Side-chain replacements in a nanobody against a DUF3168 protein

The target is a DUF3168 domain-containing protein from Betaproteobacteria. The site is mainly a helix near its N-terminus and the loop that follows, with a few neighbouring strand and loop residues. All structures and binding effects here are inferred by computation, and none has been measured.

Target sequence: MIQQDLFAALAGVAGGRVYPNVAPNNVQKPYVVYARVSSAPENTLADGAPIENTRLQVDCFDITYAAAVALAETVKAAMKSSAITHVLLLEQDQFEPEALLHRVILDFSIWN

Starting nanobody (VHH, 112 residues): EVQLVESGGGLVQAGGSLRLSCVASGITVSRNVLAWYRQPPGNERDWVATIYKSIIKYADSVKGRFTVSRDNAKNTLYLQMNSLEPEDTATYYCWDVDNEIWGQGTLVTVSS

This is the structural model for those sequences.
């Protein structure tokens, strides 16, 4: 499944602090959270087997802006060296005032 | 119900070896993303290794000393730990990433 492939590709990023959907309370920084945003099946003509297009959001968190950006670059490099067919659709910088963290949002389109 | 039960921990001298087991029920170890984490006393859980299909990744701190394997017939994940150091002292956890289920952990103490 594509979420399994994503976790395996990102294994070890942020010292292994990579979590589906939600990070634990009081997680040490930096950390990464990923979630599926949408999934749409696309059938091929050859055998009817779907090529599924999945939108995955990968959030990179750290205490400083420069560190959050560096983490996002590490995630992008890990994706490039993986076997996952993907395109980065959006990279967006945010600050989370309630958590006092910098967040870099990476929105990937993934086919499998 | 998904369950993971770790065993094989204990006291060992520096330079020694241990093999940890993680017996799974409610999942198939050959299909899931499984990982080993460890929590040193007074610290957060650190990633040790991940296995998914033919992909196995290790943290740099254990690479060359630790080996992950599985026995599909016994539905069991193993961690072979060689050349143990006092810094390897931790509670070791097995994690099923797909179901977000942790085992209860097994304590490894490495004396100098």
């Amino acid at each position: 499944m594509i979420q399994q492939d994503l976790f395996a590709a990102l294994a070890g990023v942020a010292g292994g602090r990579v979590y589906p959907n939600v990070a634990p309370n009081n997680v040490q920084k930096p950390y990464v959270v990923y979630a599926r945003v949408s999934s749409a099946p696309e059938n091929t003509l050859a055998d009817g087997a779907p090529i599924e297009n999945t939108r995955l959001q990968v959030d990179c968190f750290d205490i400083t802006y420069a560190a959050a950006v560096a983490l996002a670059e590490t995630v992008k490099a890990a994706m490039k060296s993986s076997a996952i067919t993907h395109v980065l659709l959006l990279e967006q910088d945010q600050f989370e005032p309630e958590a006092l963290l910098h967040r870099v949002i990476l929105d990937f389109s993934i086919w499998n | 119900e998904v369950q993971l039960v770790e065993s094989g921990g204990g006291l060992v001298q520096a330079g020694g070896s241990l093999r940890l087991s993680c017996v799974a029920s409610g999942i198939t170890v050959s299909r899931n993303v499984l990982a080993w984490y460890r929590q040193p006393p007074g610290n957060e859980r650190d990633w040790v290794a991940t296995i998914y299909k033919s992909i196995i990744k290790y943290a740099d701190s254990v690479k060359g000393r630790f080996t992950v394997s599985r026995d599909n017939a016994k539905n069991t994940l193993y961690l072979q730990m060689n050349s143990l150091e006092p810094e390897d002292t931790a509670t070791y956890y097995c994690w099923d990433v797909d179901n977000e289920i942790w085992g209860q952990g097994t304590l490894v103490t490495v004396s100098s």

Numbering runs sequentially along each chain, with no antibody scheme. In the starting model, target Q4 hydrogen bonds to binder Y52, D98 and the backbone of R31, while target F7 lies against binder V33, T50, W95 and V97. The binder's framework residues Y37, E44 and W47 reach the target's loops. Each design is built on, and compared with, the best one so far, which I call the reference.

For the Y52->R/K57->I variant, we'd expect binding to be far weaker than the starting design's. Both positions are in CDR2. Binder Y52 hydrogen bonds to target Q4 and lies over Q4, D5 and A8, while binder K57 bonds to the target backbone at A8 and A9. Arginine has no aromatic ring and isoleucine no side-chain donor, so either could be responsible. The variant cannot be placed reliably, leaving its new contacts unknown.

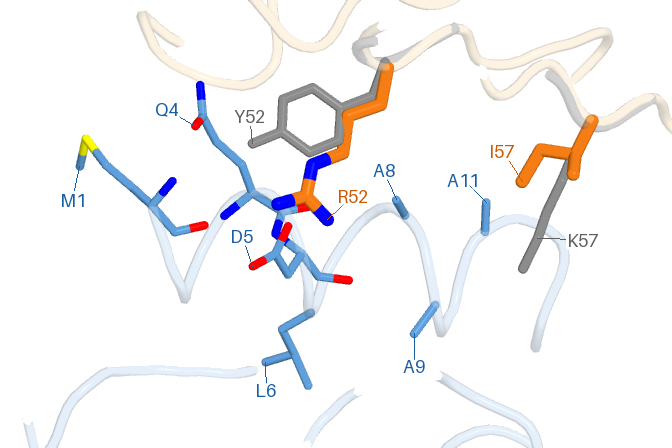
Y52->R/K57->I laid onto the reference pose near target Q4, D5, A8 and A9, with old side chains gray, new ones orange and target residues blue. Each close-up shows one of several predicted models, with close polar atoms joined by dashes; the text follows the consensus of the predictions, so the two can differ.

Should V33->M/T50->S/V97->E be made, recognition of the target is predicted to deteriorate sharply. The original residues, one from each CDR, all touch target F7. Methionine is longer, serine lacks a methyl group, and glutamate brings a charge beside a nonpolar ring. A disrupted hydrophobic pocket is plausible, though there is no dependable model to show it.

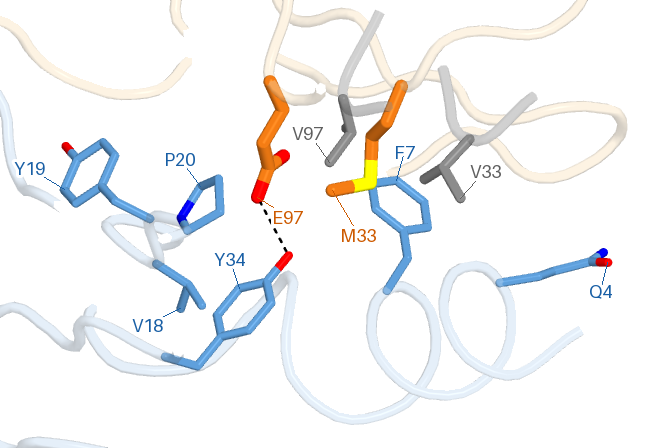
V97->E and V33->M, with target Q4, F7, Y19 and P20.

In silico, the T50->R/D98->E variant's affinity declines steeply. Binder T50 fits against target F7 and A11, where a long, charged arginine may lack room. Binder D98, in CDR3, hydrogen bonds to target Q4, and glutamate carries the same carboxylate one carbon farther out. Where either new side chain settles is uncertain.

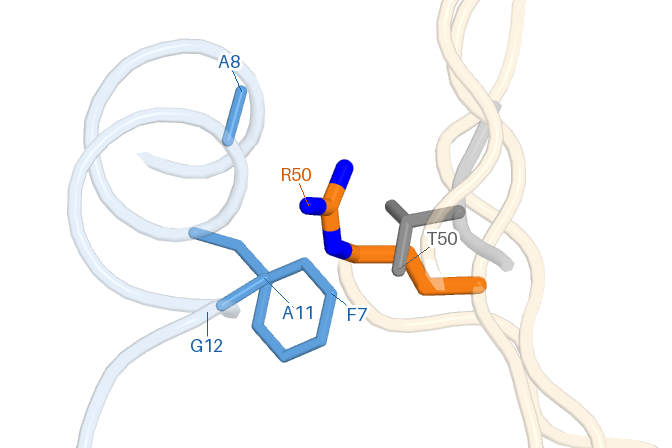
T50->R beside target F7, A8, A11 and G12.

The K57->V/W95->L/D98->T variant, modelled with the target, is seemingly a much weaker binder. Valine cannot make the lysine's bonds to the target backbone, leucine offers target F7 less surface than the CDR3 tryptophan, and threonine may not reach target Q4. No convincing complex emerges to separate these possibilities.

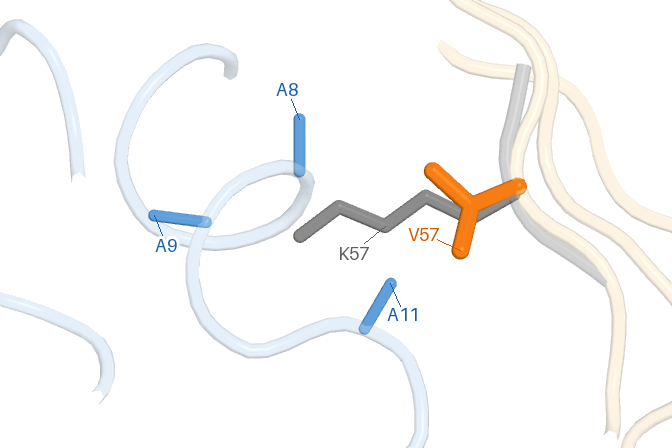
K57->V superimposed on the reference pose, with target A8, A9 and A11.

With D98->N/E100->P in place, the binder is predicted to underperform the reference by a wide margin. In CDR3, D98 bonds to target Q4 and E100 rests on target P20. Asparagine keeps the shape but drops the charge, and proline restricts the backbone. Either might unsettle the loop, but the variant's placement is too doubtful to tell.

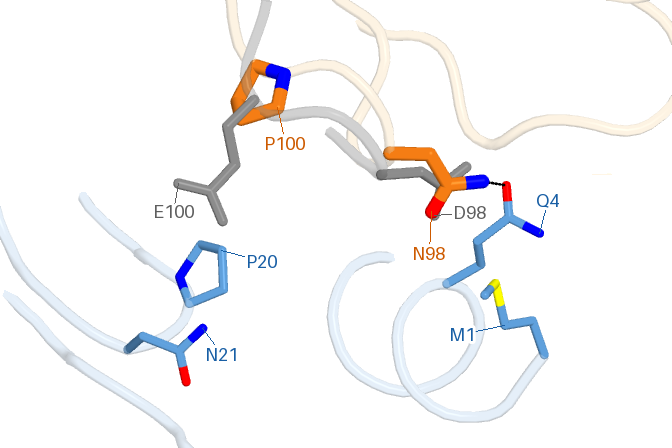
D98->N/E100->P, with target M1, Q4, P20 and N21.

With K57->Y/V97->I in place, computed binding falls a long way. Tyrosine may be unable to reach the backbone of target A8 and A9 as the flexible lysine does. Isoleucine adds just one carbon beside target F7, but without a trustworthy structure or a separate test, even that mild replacement cannot be cleared.

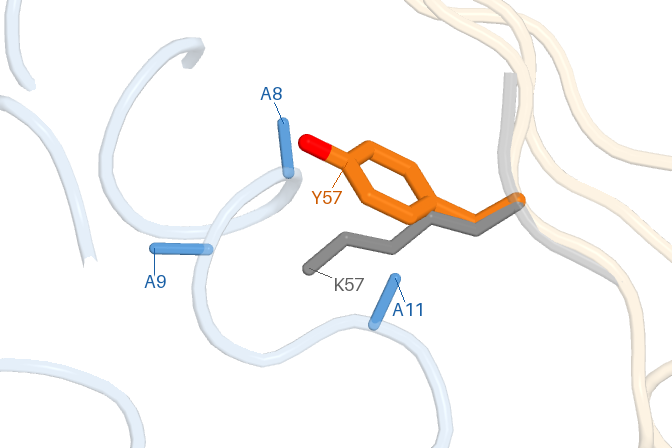
K57->Y overlaid on the reference pose near target A8, A9 and A11.

For the R31->K/Y52->F variant, we'd expect stronger binding than the reference's. Binder position 31, in CDR1, bonds to target Q4 through its backbone, and lysine preserves that. Binder F52 gives up the hydroxyl's bond to target Q4 but still covers Q4, D5 and A8, suggesting that the ring alone is enough here. The contacts don't explain the gain, and neither replacement is tested alone. This design becomes the reference.

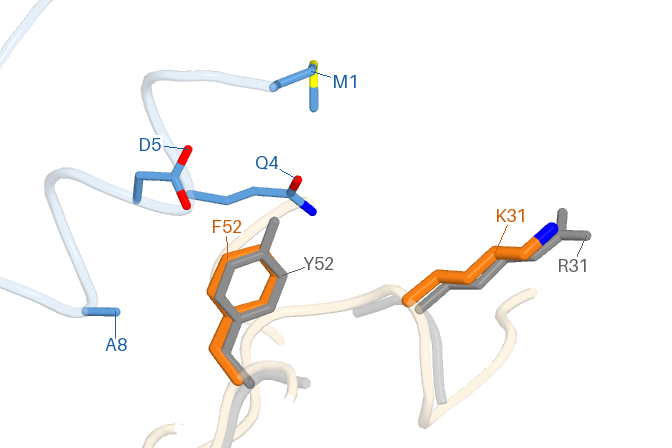
R31->K/Y52->F, with target M1, Q4, D5 and A8.

Should N32->D/F52->Y be made, recognition is expected to deteriorate. Binder position 32, in CDR1, only grazes target Q4 as either residue. Tyrosine regains its hydrogen bond to target Q4 and keeps the ring contacts, so nothing visible accounts for the decline. An added hydrogen bond need not be a net gain, since polar groups must shed water to form it.

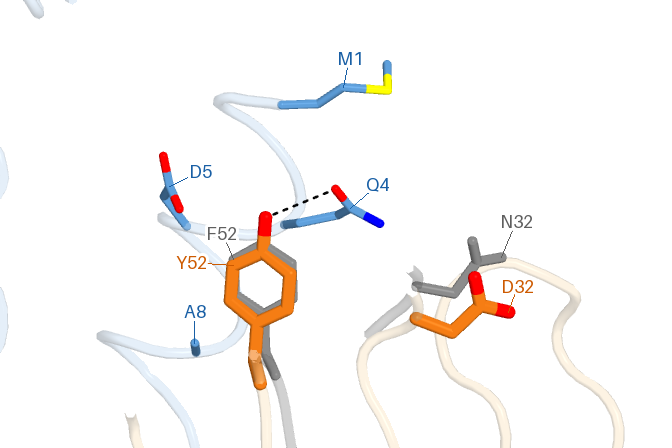
N32->D/F52->Y near target M1, Q4, D5 and A8.

In silico, the K31->S/N32->D/F52->Y variant's affinity declines relative to the reference. Serine keeps the backbone bond to target Q4, binder D32 remains peripheral, and binder Y52 bonds to both Q4 and D5 of the target. Again the contacts offer no explanation. The reference keeps K31, N32 and F52.

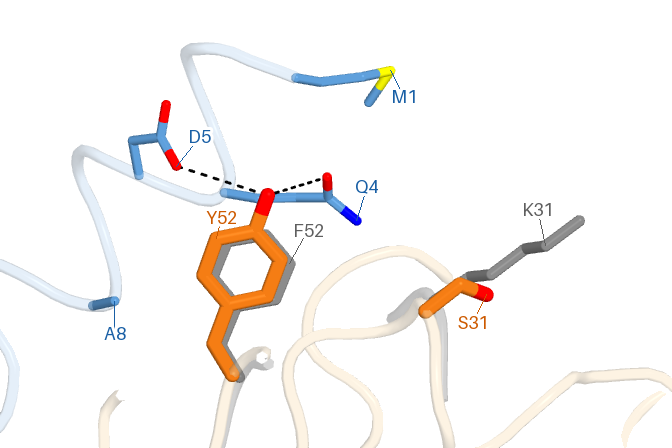
F52->Y and K31->S, with target M1, Q4, D5 and A8.

The T50->S/D98->K variant, modelled in complex, looks like a far weaker binder. Serine trims a side chain that touches target F7 and A11, and lysine replaces an acceptor for target Q4 with a long donor of opposite charge. Both are plausible costs, although the new contacts are unresolved.

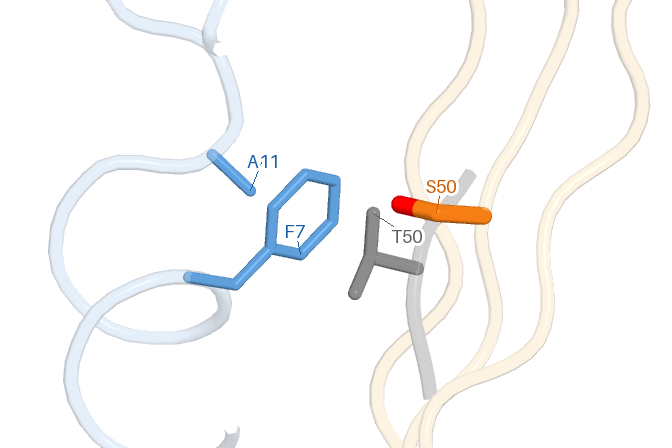
T50->S beside target F7 and A11.

With N32->L/W95->Y in place, the binder is expected to fall well short of the reference. Binder N32 hardly meets the target, whereas W95 spans target F7, Y19 and P20 in the reference. That makes the smaller ring the more obvious suspect, but the variant has no well-defined binding mode, and leucine may also disturb CDR1.

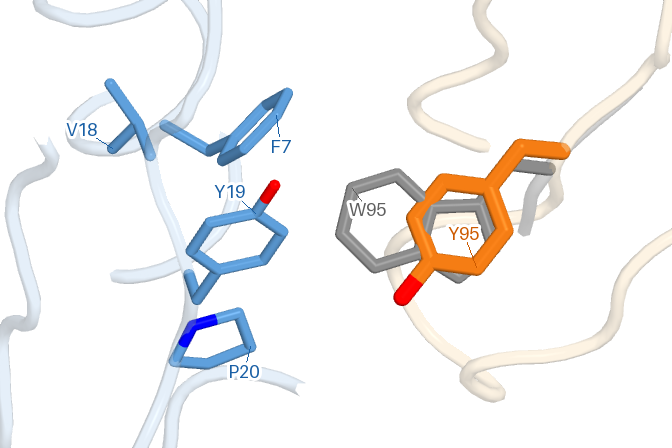
W95->Y among target F7, V18, Y19 and P20.

With K31->R/I55->F/W95->R in place, predicted binding falls. The first replacement restores the starting residue, the second enlarges a CDR2 side chain touching target A8, and the third swaps the indole on target F7, Y19 and P20 for a flexible, charged group. Lost nonpolar packing could explain it, though the modelled arrangement is unreliable.

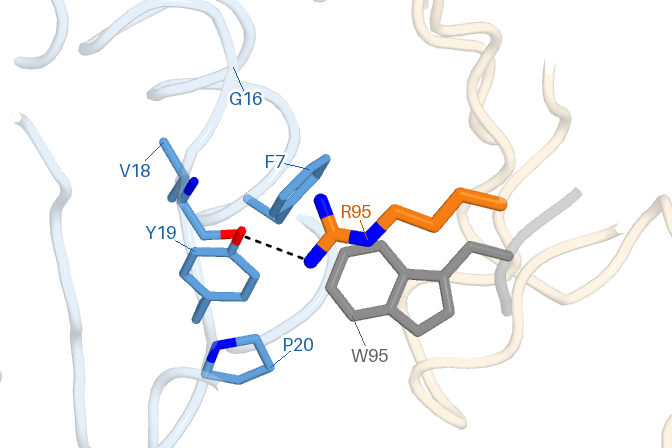
W95->R, with target F7, G16, Y19 and P20.

For the V33->I/W95->F variant, we'd expect binding to be much weaker than the reference's. Isoleucine adds bulk where valine meets target Q4 and F7, and phenylalanine shrinks the ring beside target F7. No clear docking results. Both replacements are hydrophobic, which suggests that shape matters here as well as chemical class.

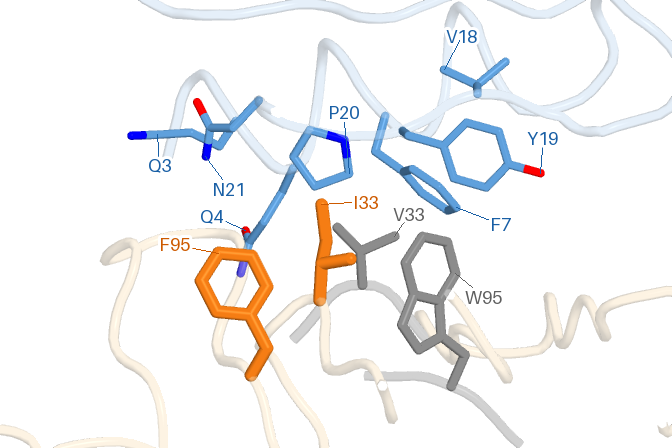
V33->I/W95->F near target Q4, F7, Y19 and P20.

Should F52->Y/K57->V be made, modelled recognition will deteriorate severely. Binder K57 bonds to the backbone of target A8 and A9 and leans on A11, a reach valine cannot match. The variant's contacts are uncertain, but tyrosine at binder position 52 sits well on the helix in other designs, so losing the lysine seems the likelier cause.

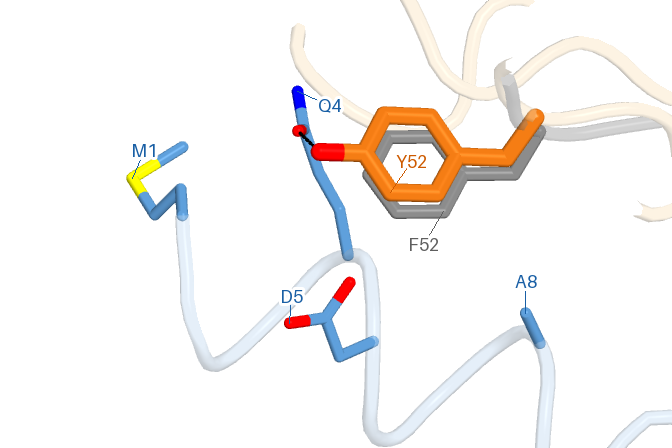
F52->Y, with target M1, Q4, D5 and A8.

In silico, the F52->L/K57->R variant's affinity drops far below the reference's. Leucine removes the flat ring covering target Q4, D5 and A8. Arginine retains the positive charge but presents a bulkier group to the target backbone. With no credible complex to inspect, I can only infer that keeping hydrophobicity and charge is not enough for this pair.

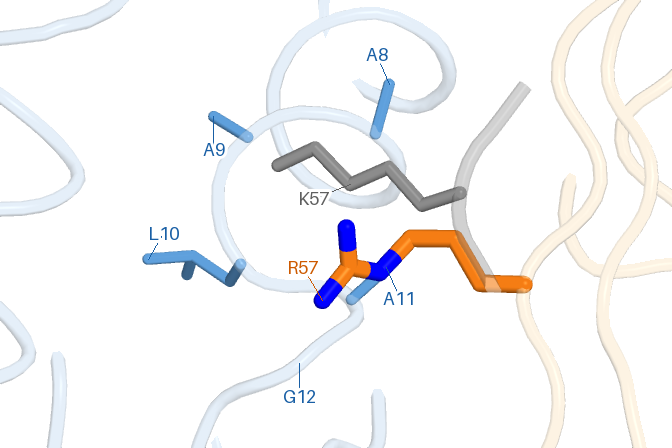
K57->R beside target A8, A9, L10, A11 and G12.

The N32->D/F52->Y/V97->F variant, modelled with the target, is seemingly a far stronger binder. Where valine touches only target F7, the CDR3 phenylalanine reaches both F7 and Q3, a helical turn apart. Binder Y52 bonds to target Q4 and D5, and binder D32 stays marginal. Because N32->D/F52->Y alone lowers predicted binding on the same reference, V97->F earns the credit in this background, probably by covering more of the helix.

Some contacts disappear along the way: binder Y37's bond to the backbone of target G16, binder E44's salt bridge with target R17, and binder T50's contact with target F7. The new packing apparently outweighs them. All three replacements carry forward into the new reference.

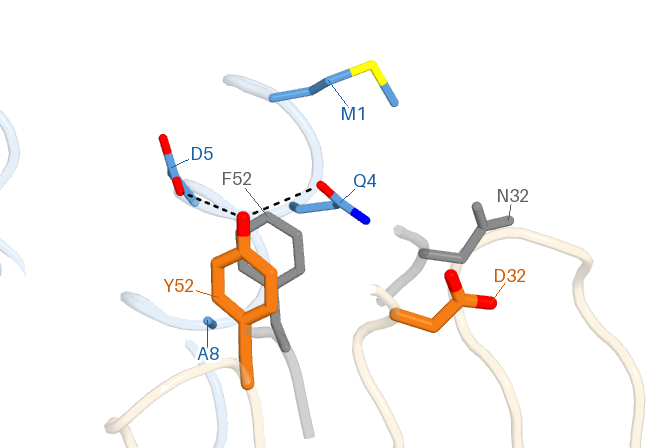
F52->Y and N32->D, with target M1, Q4, D5 and A8.

With V33->F/Y52->F in place, the binder is predicted to trail the reference badly. Binder position 52 loses the hydroxyl that bonds to target Q4 and D5, though an earlier reference tolerates phenylalanine there. A large ring replacing the compact V33 against target Q4 and F7 seems more troublesome, but no firm structure confirms crowding.

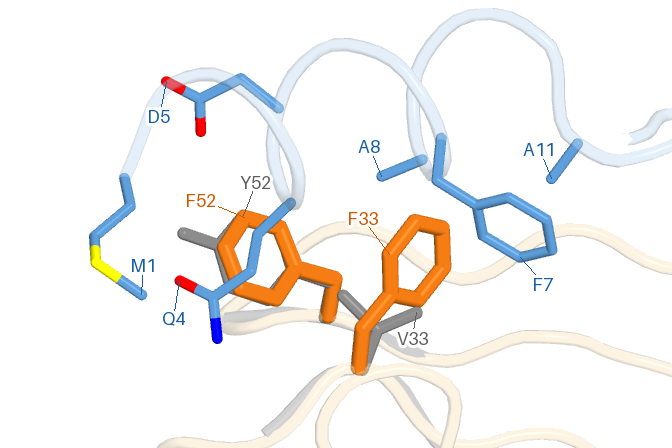
V33->F/Y52->F laid onto the reference pose near target Q4, D5, F7 and A8.

With V33->R/F97->S/D98->S in place, computed binding falls steeply. Arginine puts charge and length beside target F7, serine at binder position 97 removes the ring on target Q3 and F7, and serine at 98 removes the carboxylate bonded to target Q4. The variant finds no reliable fit, and any of these could contribute.

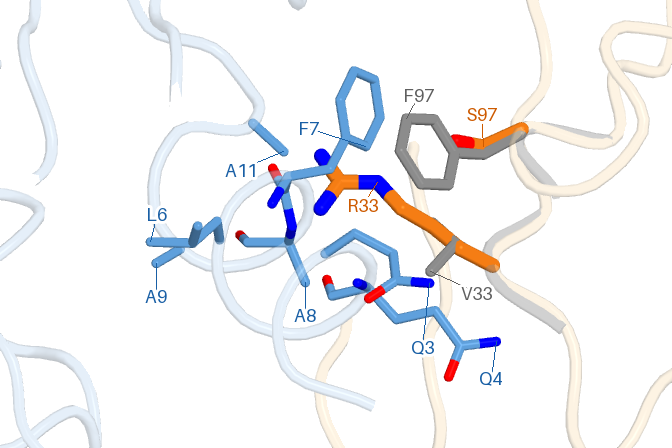
V33->R and F97->S overlaid on the reference pose, with target Q3, Q4, F7 and A8.

The best design overall is the starting nanobody with R31->K/N32->D/V97->F, position 52 having returned to tyrosine. It is predicted to bind far better than the start, with moderate confidence in the modelled interface.

Final sequence: EVQLVESGGGLVQAGGSLRLSCVASGITVSKDVLAWYRQPPGNERDWVATIYKSIIKYADSVKGRFTVSRDNAKNTLYLQMNSLEPEDTATYYCWDFDNEIWGQGTLVTVSS

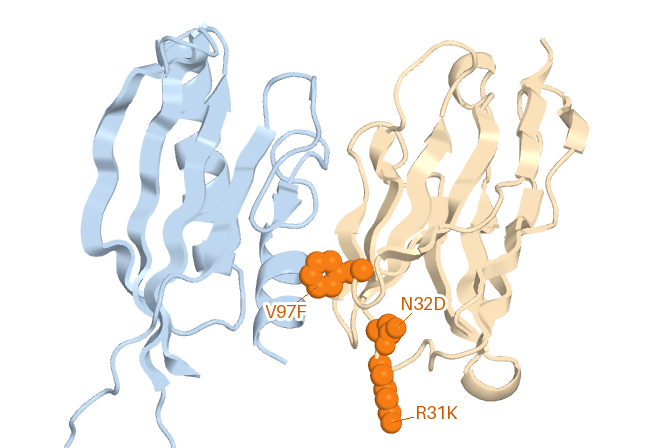
The final complex, with the target pale blue, the binder pale orange and side chains that differ from the start as orange spheres.

The predictions favor a binder that surrounds target F7 with well-fitted nonpolar side chains: a compact valine at 33, tryptophan at 95, and phenylalanine at 97, which also reaches target Q3 and is the best-supported single gain. Around target Q4, they favor aspartate at binder position 98 and an aromatic ring at 52, while position 31 bonds through its backbone. Farther along, binder K57 bonds to the backbone of target A8 and A9, the small binder T50 sits on target A11, and framework W47 covers the adjoining loop, although it is never varied.

The predictions disfavor designs that enlarge binder V33, replace T50, W95, K57 or D98, remove the ring at 52, or put a polar residue at 97, even when the swap looks conservative. Those replacements all come in combinations, so treat them as warnings, with the blame for each unproven. On this site, the models favor keeping the polar contacts to the helix while extending aromatic packing along it.